Editing a nanobody against DNA polymerase III subunit chi

The target is DNA polymerase III subunit chi from Rhodocyclales: MTEVNCYHDQPDRLTQAVRLAALAWERRKPITFFIPDPARAEAFDKALWANDPLSFIPHCHSNSAEADRTLIIITDNLDVVQQDELLVNLADEVPAGFARYQRLFEIVTRHDDDKATARERMAFYKDRGYPITYRKSN

The starting binder is a nanobody (VHH): QVQLQESGGGLVQPGGSLRLSCAASGSLSGILFMGWYRQAPGKQREPVAISTSDGSTFYAEPVKGRFTISRDNAQNKVYLQMNSLKPEDTAVYYCWLIDRRTGRLSWGQGTQVTVSS

The predicted pose of the binder on its target:
């Protein structure tokens, strides 16, 4: 059953997402980033490039020819991704198809509108009996 | 929602300097990352410089030591100081930023820089 890890009280979602990408790359673990909003996906791509000394973290979109060989995958559709270990949600909705992953990371900021949508997602996981671990920032 | 306007481009001789500015307006909650890209005629956009929220800066190899990015968070402005300009620096320069709250990237309209004798 998918384990939900919730990073709460974050100043923004992107910084923690980049940290998770860097950790996964360091440990050579496959990780999927669900980012259906193109502007958020582009921002994440730019932030990975700027993450020195972790620059050159290899990544690609799920529609790339290199997706089968790439540890860090960005996608708007989990159905086309072969990975099943680590998932990071950067959408405002529950990712369709999340349940095949071993672990799902949720990132919740201090902003009220983000907390409101995050409460709905966390309630969804809780109501269906998914184990939830809450993590403090830093 | 967030609108970016570049200024300060123009024609300059090789070895000269320009200072580009980028002003952000609209519904911006804060700047997480910001930077500059450029696009030469017939080429792909390429990165130039990035400034992160913690004050770190990163530069593409062709511009290291010649270009300096800076920011004014109080005025929501980004600057690119370009020194020792070369003909290969000729391009349209675009600023971009990432809104801290939404995590969304926005692009500016671009400003032309031409380095020619």
């Amino acid at each position: 059953m998918t384990e939900v890890n919730c990073y709460h009280d974050q100043p923004d979602r992107l910084t923690q997402a980049v940290r998770l990408a860097a950790l996964a790359w360091e440990r050579r673990k496959p990780i999927t980033f669900f980012i259906p909003d193109p502007a958020r996906a582009e921002a994440f791509d730019k932030a990975l490039w700027a993450n020195d000394p972790l620059s050159f973290i290899p990544h690609c979109h799920s529609n790339s020819a290199e997706a089968d060989r790439t540890l860090i995958i960005i996608t708007d559709n989990l159905d086309v991704v072969q990975q099943d270990e680590l998932l990071v949600n950067l959408a405002d909705e529950v990712p369709a198809g999340f349940a095949r992953y071993q672990r799902l990371f949720e990132i919740v900021t201090r902003h009220d509108d983000d907390k409101a949508t995050a409460r709905e997602r966390m309630a969804f996981y809780k109501d269906r009996g998914y184990p939830i671990t809450y993590r403090k920032s830093n | 929602q967030v609108q970016l306007q570049e200024s300060g481009g123009g024609l300059v001789q090789p070895g000269g300097s320009l200072r580009l500015s980028c002003a952000a307006s609209g519904s911006l909650s804060g700047i997480l990352f910001m930077g500059w890209y450029r696009q030469a005629p017939g080429k792909q956009r390429e990165p130039v410089a990035i400034s992160t929220s913690d004050g770190s800066t990163f530069y593409a190899e062709p511009v290291k030591g010649r270009f300096t990015i800076s920011r004014d968070n109080a005025q929501n402005k980004v600057y690119l100081q370009m020194n020792s300009l070369k003909p290969e620096d000729t391009a349209v320069y675009y600023c971009w930023l990432i809104d801290r709250r939404t995590g969304r990237l926005s692009w500016g309209q671009g400003t032309q820089v031409t380095v020619s004798s």

The target site combines helical residues, including Leu14, Ala39, Arg40, Glu42, Ala43, Lys46, Ala47, Trp49, Ala50 and Asp113, with loop residues such as Asp12, Asp37, Pro53 and His111. Numbering is sequential along each chain, with no antibody scheme. All structures and outcomes are computed, and none is measured in a laboratory. Each trial edits the baseline, the best design so far.

Problem 1. Binder Leu32 in CDR1 packs on target Asp12 and Leu14. Claim: p.Leu32His improves predicted binding. Agree or disagree?

Solution. Disagree; predicted binding is far worse. No reliable pose emerges. Polar histidine probably makes a poor partner for target Leu14.

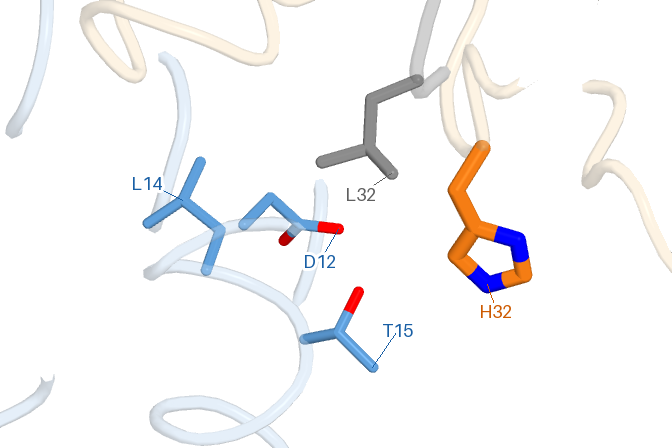
The p.Leu32His edit near target Asp12 and Leu14, with the old side chain gray, the new one orange and target residues blue. In every panel, a dashed line is a polar contact in that particular model; the text follows the consensus of the predictions, so the two can differ.

Problem 2. Binder Ile98 in CDR3 rests against target Leu14 and Ala43. Does p.Ile98Trp weaken predicted binding?

Solution. Yes, severely. The model cannot place the binder with confidence, perhaps because tryptophan overfills a space suited to isoleucine.

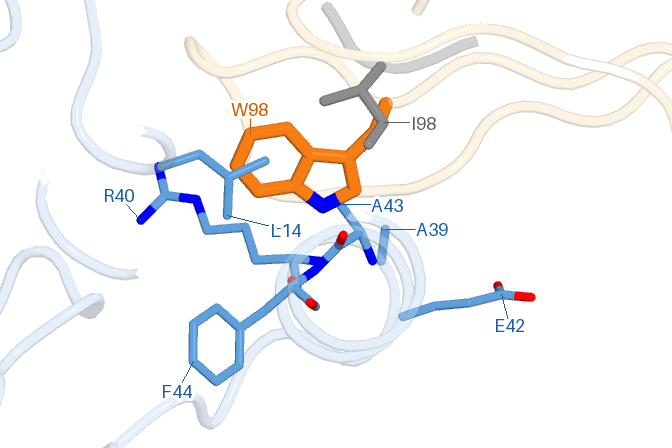
The p.Ile98Trp variant overlaid on the baseline pose, near target Leu14 and Ala43.

Problem 3. Binder Phe33 in CDR1 touches target Ala47. Does p.Phe33Tyr strengthen predicted binding?

Solution. Yes, it does, and the edit joins the baseline. Tyrosine keeps Ala47 and also reaches target Ala50. Its hydroxyl probably extends the ring's coverage of this helix face.

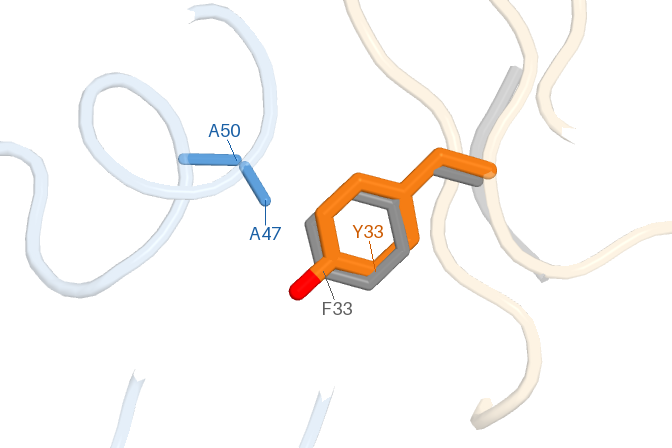
The p.Phe33Tyr edit beside target Ala47 and Ala50.

Problem 4. Binder Leu105 in CDR3 packs on target Glu42, Ala43 and Lys46 and makes a backbone-to-backbone hydrogen bond with Ala39. Is it true that p.Leu105Pro leaves predicted binding unaffected?

Solution. No, predicted binding drops sharply, and the pose becomes uncertain. Proline lacks an amide hydrogen and constrains the backbone, so it may disrupt both the hydrogen bond and the packing.

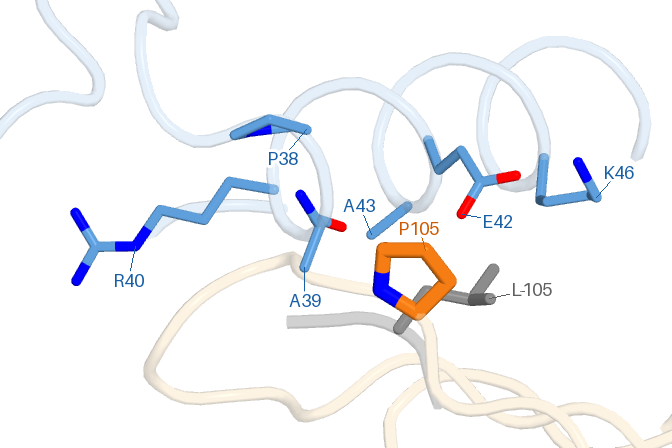
The p.Leu105Pro variant overlaid on the baseline pose, near target Ala39, Glu42, Ala43 and Lys46.

Problem 5. Binder Leu105 still lies against target Ala39, Glu42, Ala43 and Lys46. Is the p.Leu105Lys version predicted to be a better binder than the baseline?

Solution. No, it is a much poorer one, with no dependable pose. Although Glu42 offers an opposite charge, lysine probably fits less snugly than leucine and may be repelled by Lys46.

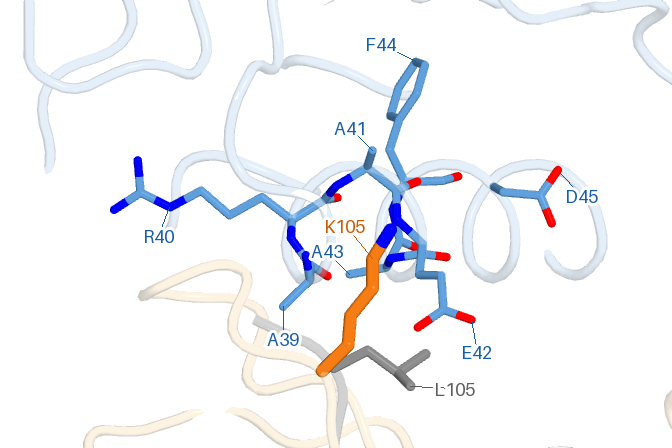
The p.Leu105Lys variant overlaid on the baseline pose, near target Ala39, Glu42 and Ala43.

Problem 6. In the binder's CDR3, Thr102 has a backbone hydrogen bond with target Arg40, while Arg104 packs on Asp37 and Ala39 and forms a salt bridge with Asp37. Which direction does predicted binding move with p.Thr102Asn plus p.Arg104Lys?

Solution. Downward. The hydrogen bond, salt bridge and Ala39 contact survive, though lysine does not pack on Asp37. That small difference hardly explains the decline, and neither edit can be blamed alone.

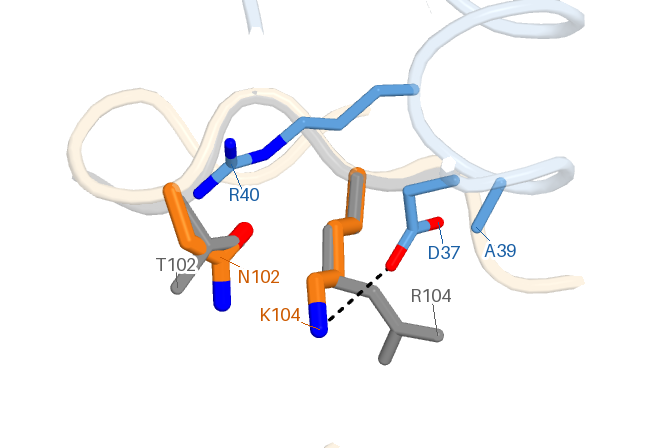
The p.Thr102Asn and p.Arg104Lys edits near target Asp37, Ala39 and Arg40.

Problem 7. Binder Phe58 in CDR2 lies on target Ala50 and Pro53. Claim: p.Phe58Gly improves predicted binding. Agree or disagree?

Solution. Disagree; the prediction is about equal, and the baseline stands. Glycine makes no lasting target contact, and binder Arg104 stops packing on Asp37. The phenyl ring appears dispensable.

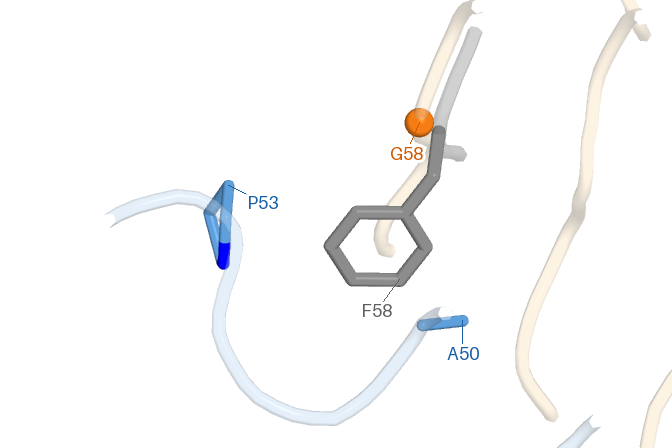
The p.Phe58Gly edit near target Ala50 and Pro53.

Problem 8. Binder Leu105 bonds to target Ala39 and packs on Glu42, Ala43 and Lys46. Does p.Leu105Phe weaken predicted binding?

Solution. Yes, greatly. Phenylalanine keeps those contacts, but the pose shifts. Binder framework residue Trp107 loses its hydrogen bond to Glu42 and its packing on Glu42 and Lys46. The larger ring probably fits only at its neighbor's expense.

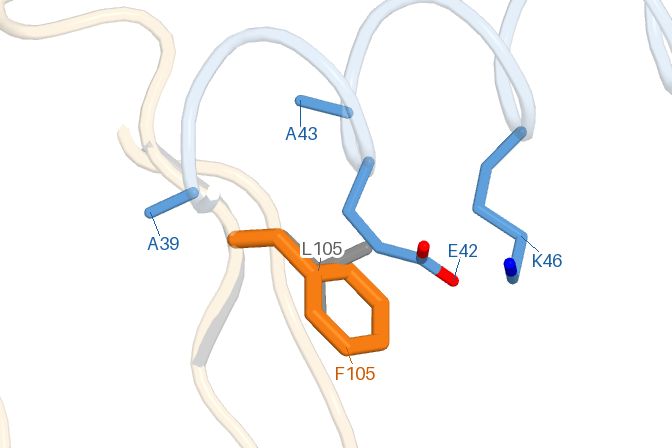
The p.Leu105Phe edit among target Ala39, Glu42, Ala43 and Lys46.

Problem 9. Binder Arg104 pairs with target Asp37 and contacts Ala39. Does p.Arg104Ile strengthen predicted binding?

Solution. No, predicted binding gets much weaker. Isoleucine only grazes target Asp37, Ala39 and Arg40. Short and uncharged, it cannot form the salt bridge, which is the likely cost.

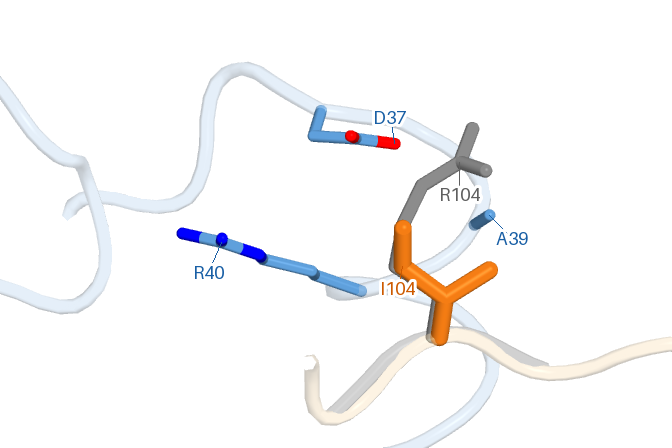
The p.Arg104Ile edit near target Asp37, Ala39 and Arg40.

Problem 10. Binder Gly30 in CDR1 has no persistent target contact. Is it true that p.Gly30Ser leaves predicted binding unaffected?

Solution. No, predicted binding rises, and the edit is carried forward. Serine has no persistent contact either, and binder framework residue Pro47 stops packing on target Trp49. Contacts do not explain the gain; serine might steady the loop.

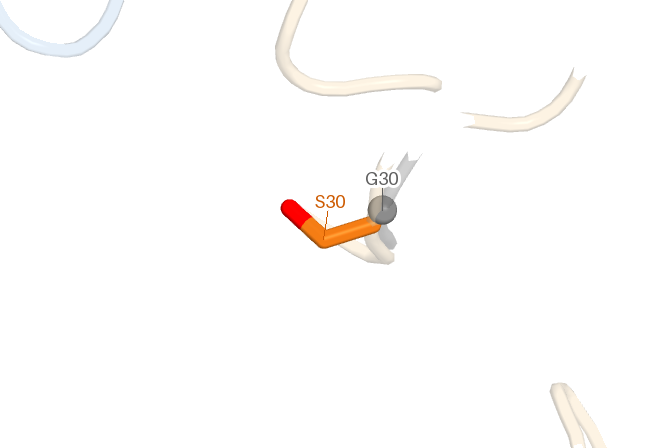
The p.Gly30Ser edit, with no target residue close enough to draw.

Problem 11. Binder Ile98 touches target Leu14 and Ala43, and binder Arg104 engages Asp37 and Ala39. Is the version with p.Ile98Met and p.Arg104Lys predicted to outperform the baseline?

Solution. No, it fares far worse and yields no trustworthy pose. The lysine appeared in trial 6 without loss of the pose, which casts suspicion on flexible methionine replacing branched isoleucine, but neither edit is isolated.

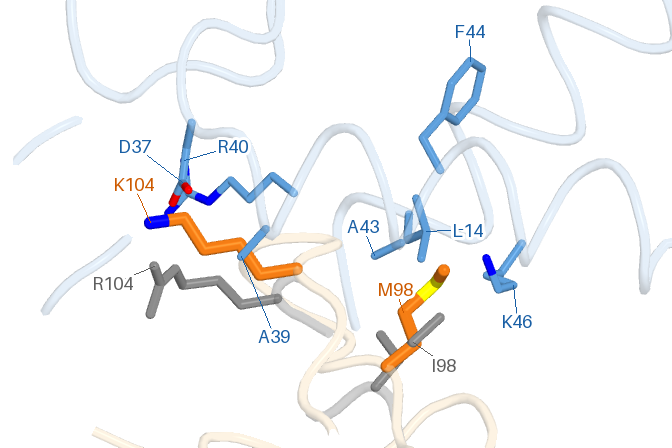
The p.Ile98Met and p.Arg104Lys variant overlaid on the baseline pose, near target Leu14, Asp37, Ala39 and Ala43.

Problem 12. Binder Arg104 engages target Asp37 and Ala39, while binder Leu105 bonds to Ala39 and packs on Glu42, Ala43 and Lys46. Which direction does predicted binding move with p.Arg104Leu plus p.Leu105Ile?

Solution. Steeply downward. Leu104 packs on Ala39 and Arg40, Ile105 packs on Ala39, Glu42, Ala43 and Lys46, and binder Pro47 regains target Trp49. However, the salt bridge and backbone hydrogen bond vanish. Packing apparently cannot replace them, though each edit's share is unknown.

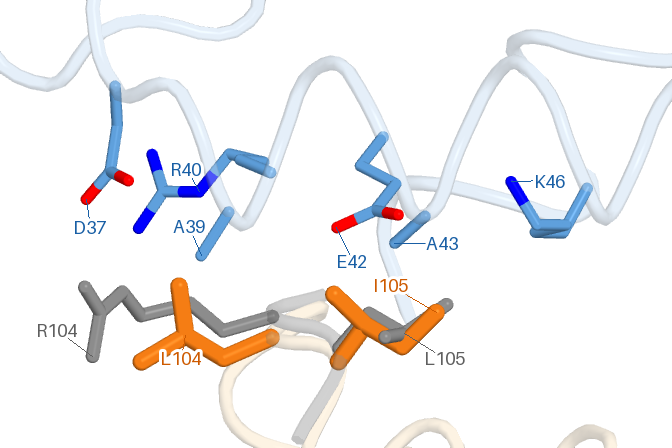
The p.Arg104Leu and p.Leu105Ile edits near target Asp37, Ala39, Glu42 and Lys46.

Problem 13. Binder Met34 in CDR1 has no stable target contact, and binder Phe58 now touches only target Pro53. Claim: p.Met34Ala with p.Phe58Val improves predicted binding. Agree or disagree?

Solution. Agree, and both edits enter the baseline. Ala34 has no stable contact either, Val58 packs on target Trp49 and Pro53, and binder Pro47 returns to Trp49. Compact valine may let this edge settle closer, but an indirect effect of Ala34 could also account for the gain.

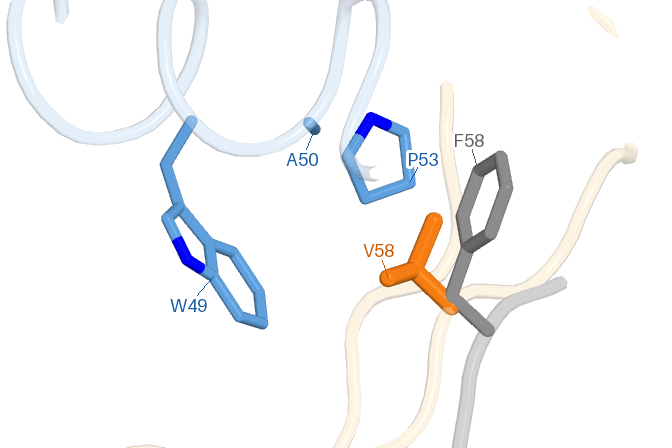
The p.Phe58Val edit near target Trp49, Ala50 and Pro53.

Problem 14. Binder Arg104 retains its salt bridge to target Asp37 and its Ala39 contact. Does p.Arg104Asp weaken predicted binding?

Solution. Yes, by a wide margin. Aspartate finds a salt bridge with target Arg40 but sits near the like charge of Asp37. Turning attraction into repulsion there probably outweighs the new pairing.

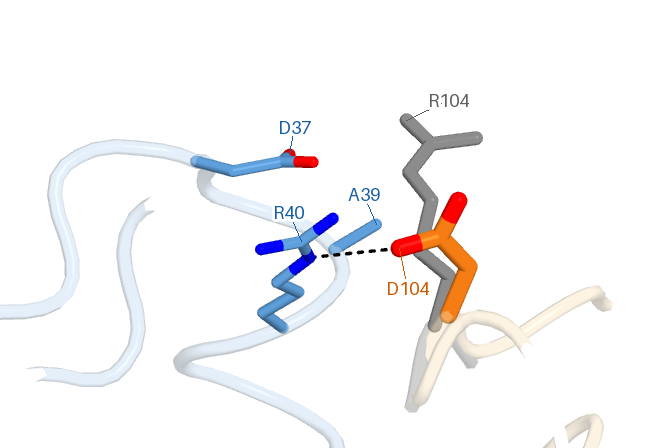
The p.Arg104Asp edit near target Asp37, Ala39 and Arg40.

Problem 15. Binder Thr52 in CDR2 only brushes target Ala50. Does p.Thr52Ala strengthen predicted binding?

Solution. No, predicted binding stays about the same, and the baseline keeps threonine. Alanine loses the faint contact, which presumably contributes little.

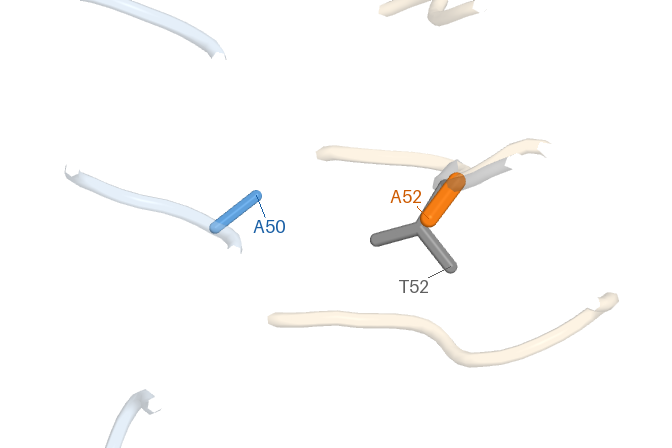
The p.Thr52Ala edit near target Ala50.

Problem 16. Binder Tyr33 covers target Ala47 and Ala50, and binder Val58 meets Trp49 and Pro53. Is it true that p.Tyr33His with p.Val58Pro leaves predicted binding unaffected?

Solution. No, predicted binding falls steeply, and no convincing pose is found. Histidine may cover the alanines poorly, or proline may distort the CDR2 backbone; the trial cannot separate these possibilities.

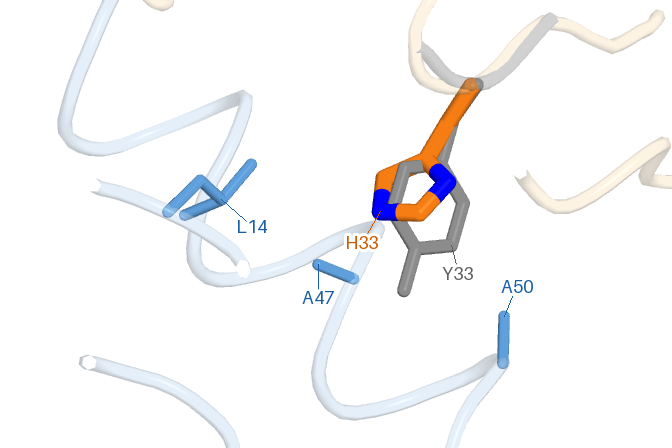
The p.Tyr33His edit overlaid on the baseline pose, near target Leu14, Ala47 and Ala50.

The best design overall comes from trial 13 and carries p.Gly30Ser, p.Phe33Tyr, p.Met34Ala and p.Phe58Val. It has a confidently modelled interface and is predicted to bind far better than the start.

Its sequence is: QVQLQESGGGLVQPGGSLRLSCAASGSLSSILYAGWYRQAPGKQREPVAISTSDGSTVYAEPVKGRFTISRDNAQNKVYLQMNSLKPEDTAVYYCWLIDRRTGRLSWGQGTQVTVSS

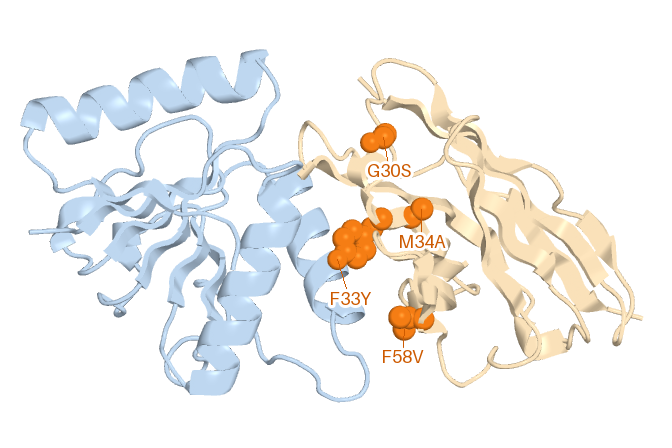
The final complex, with the target pale blue, the binder pale orange and the side chains that differ from the start as orange spheres.

For this target, the predictions favor closely fitted nonpolar side chains: binder Leu32 against target Leu14, Ile98 between Leu14 and Ala43, and Leu105 along the helix, with its backbone bonded to Ala39 and room for binder Trp107 to reach Glu42 and Lys46. Tyrosine suits binder position 33, over target Ala47 and Ala50.

They also favor positive charge facing the target's aspartates, with binder Arg104 at Asp37. Binder Arg100 and Arg101 pair with Asp12 and Asp113, though neither is varied here. There is more freedom at the edges: binder positions 52 and 58 tolerate smaller side chains, and the favored design has Ser30 outside the interface, plus Ala34 and Val58 together.

The predictions argue against histidine at binder position 32, extra bulk at 98 or 105, proline or lysine at 105, and nonpolar or acidic replacements for Arg104.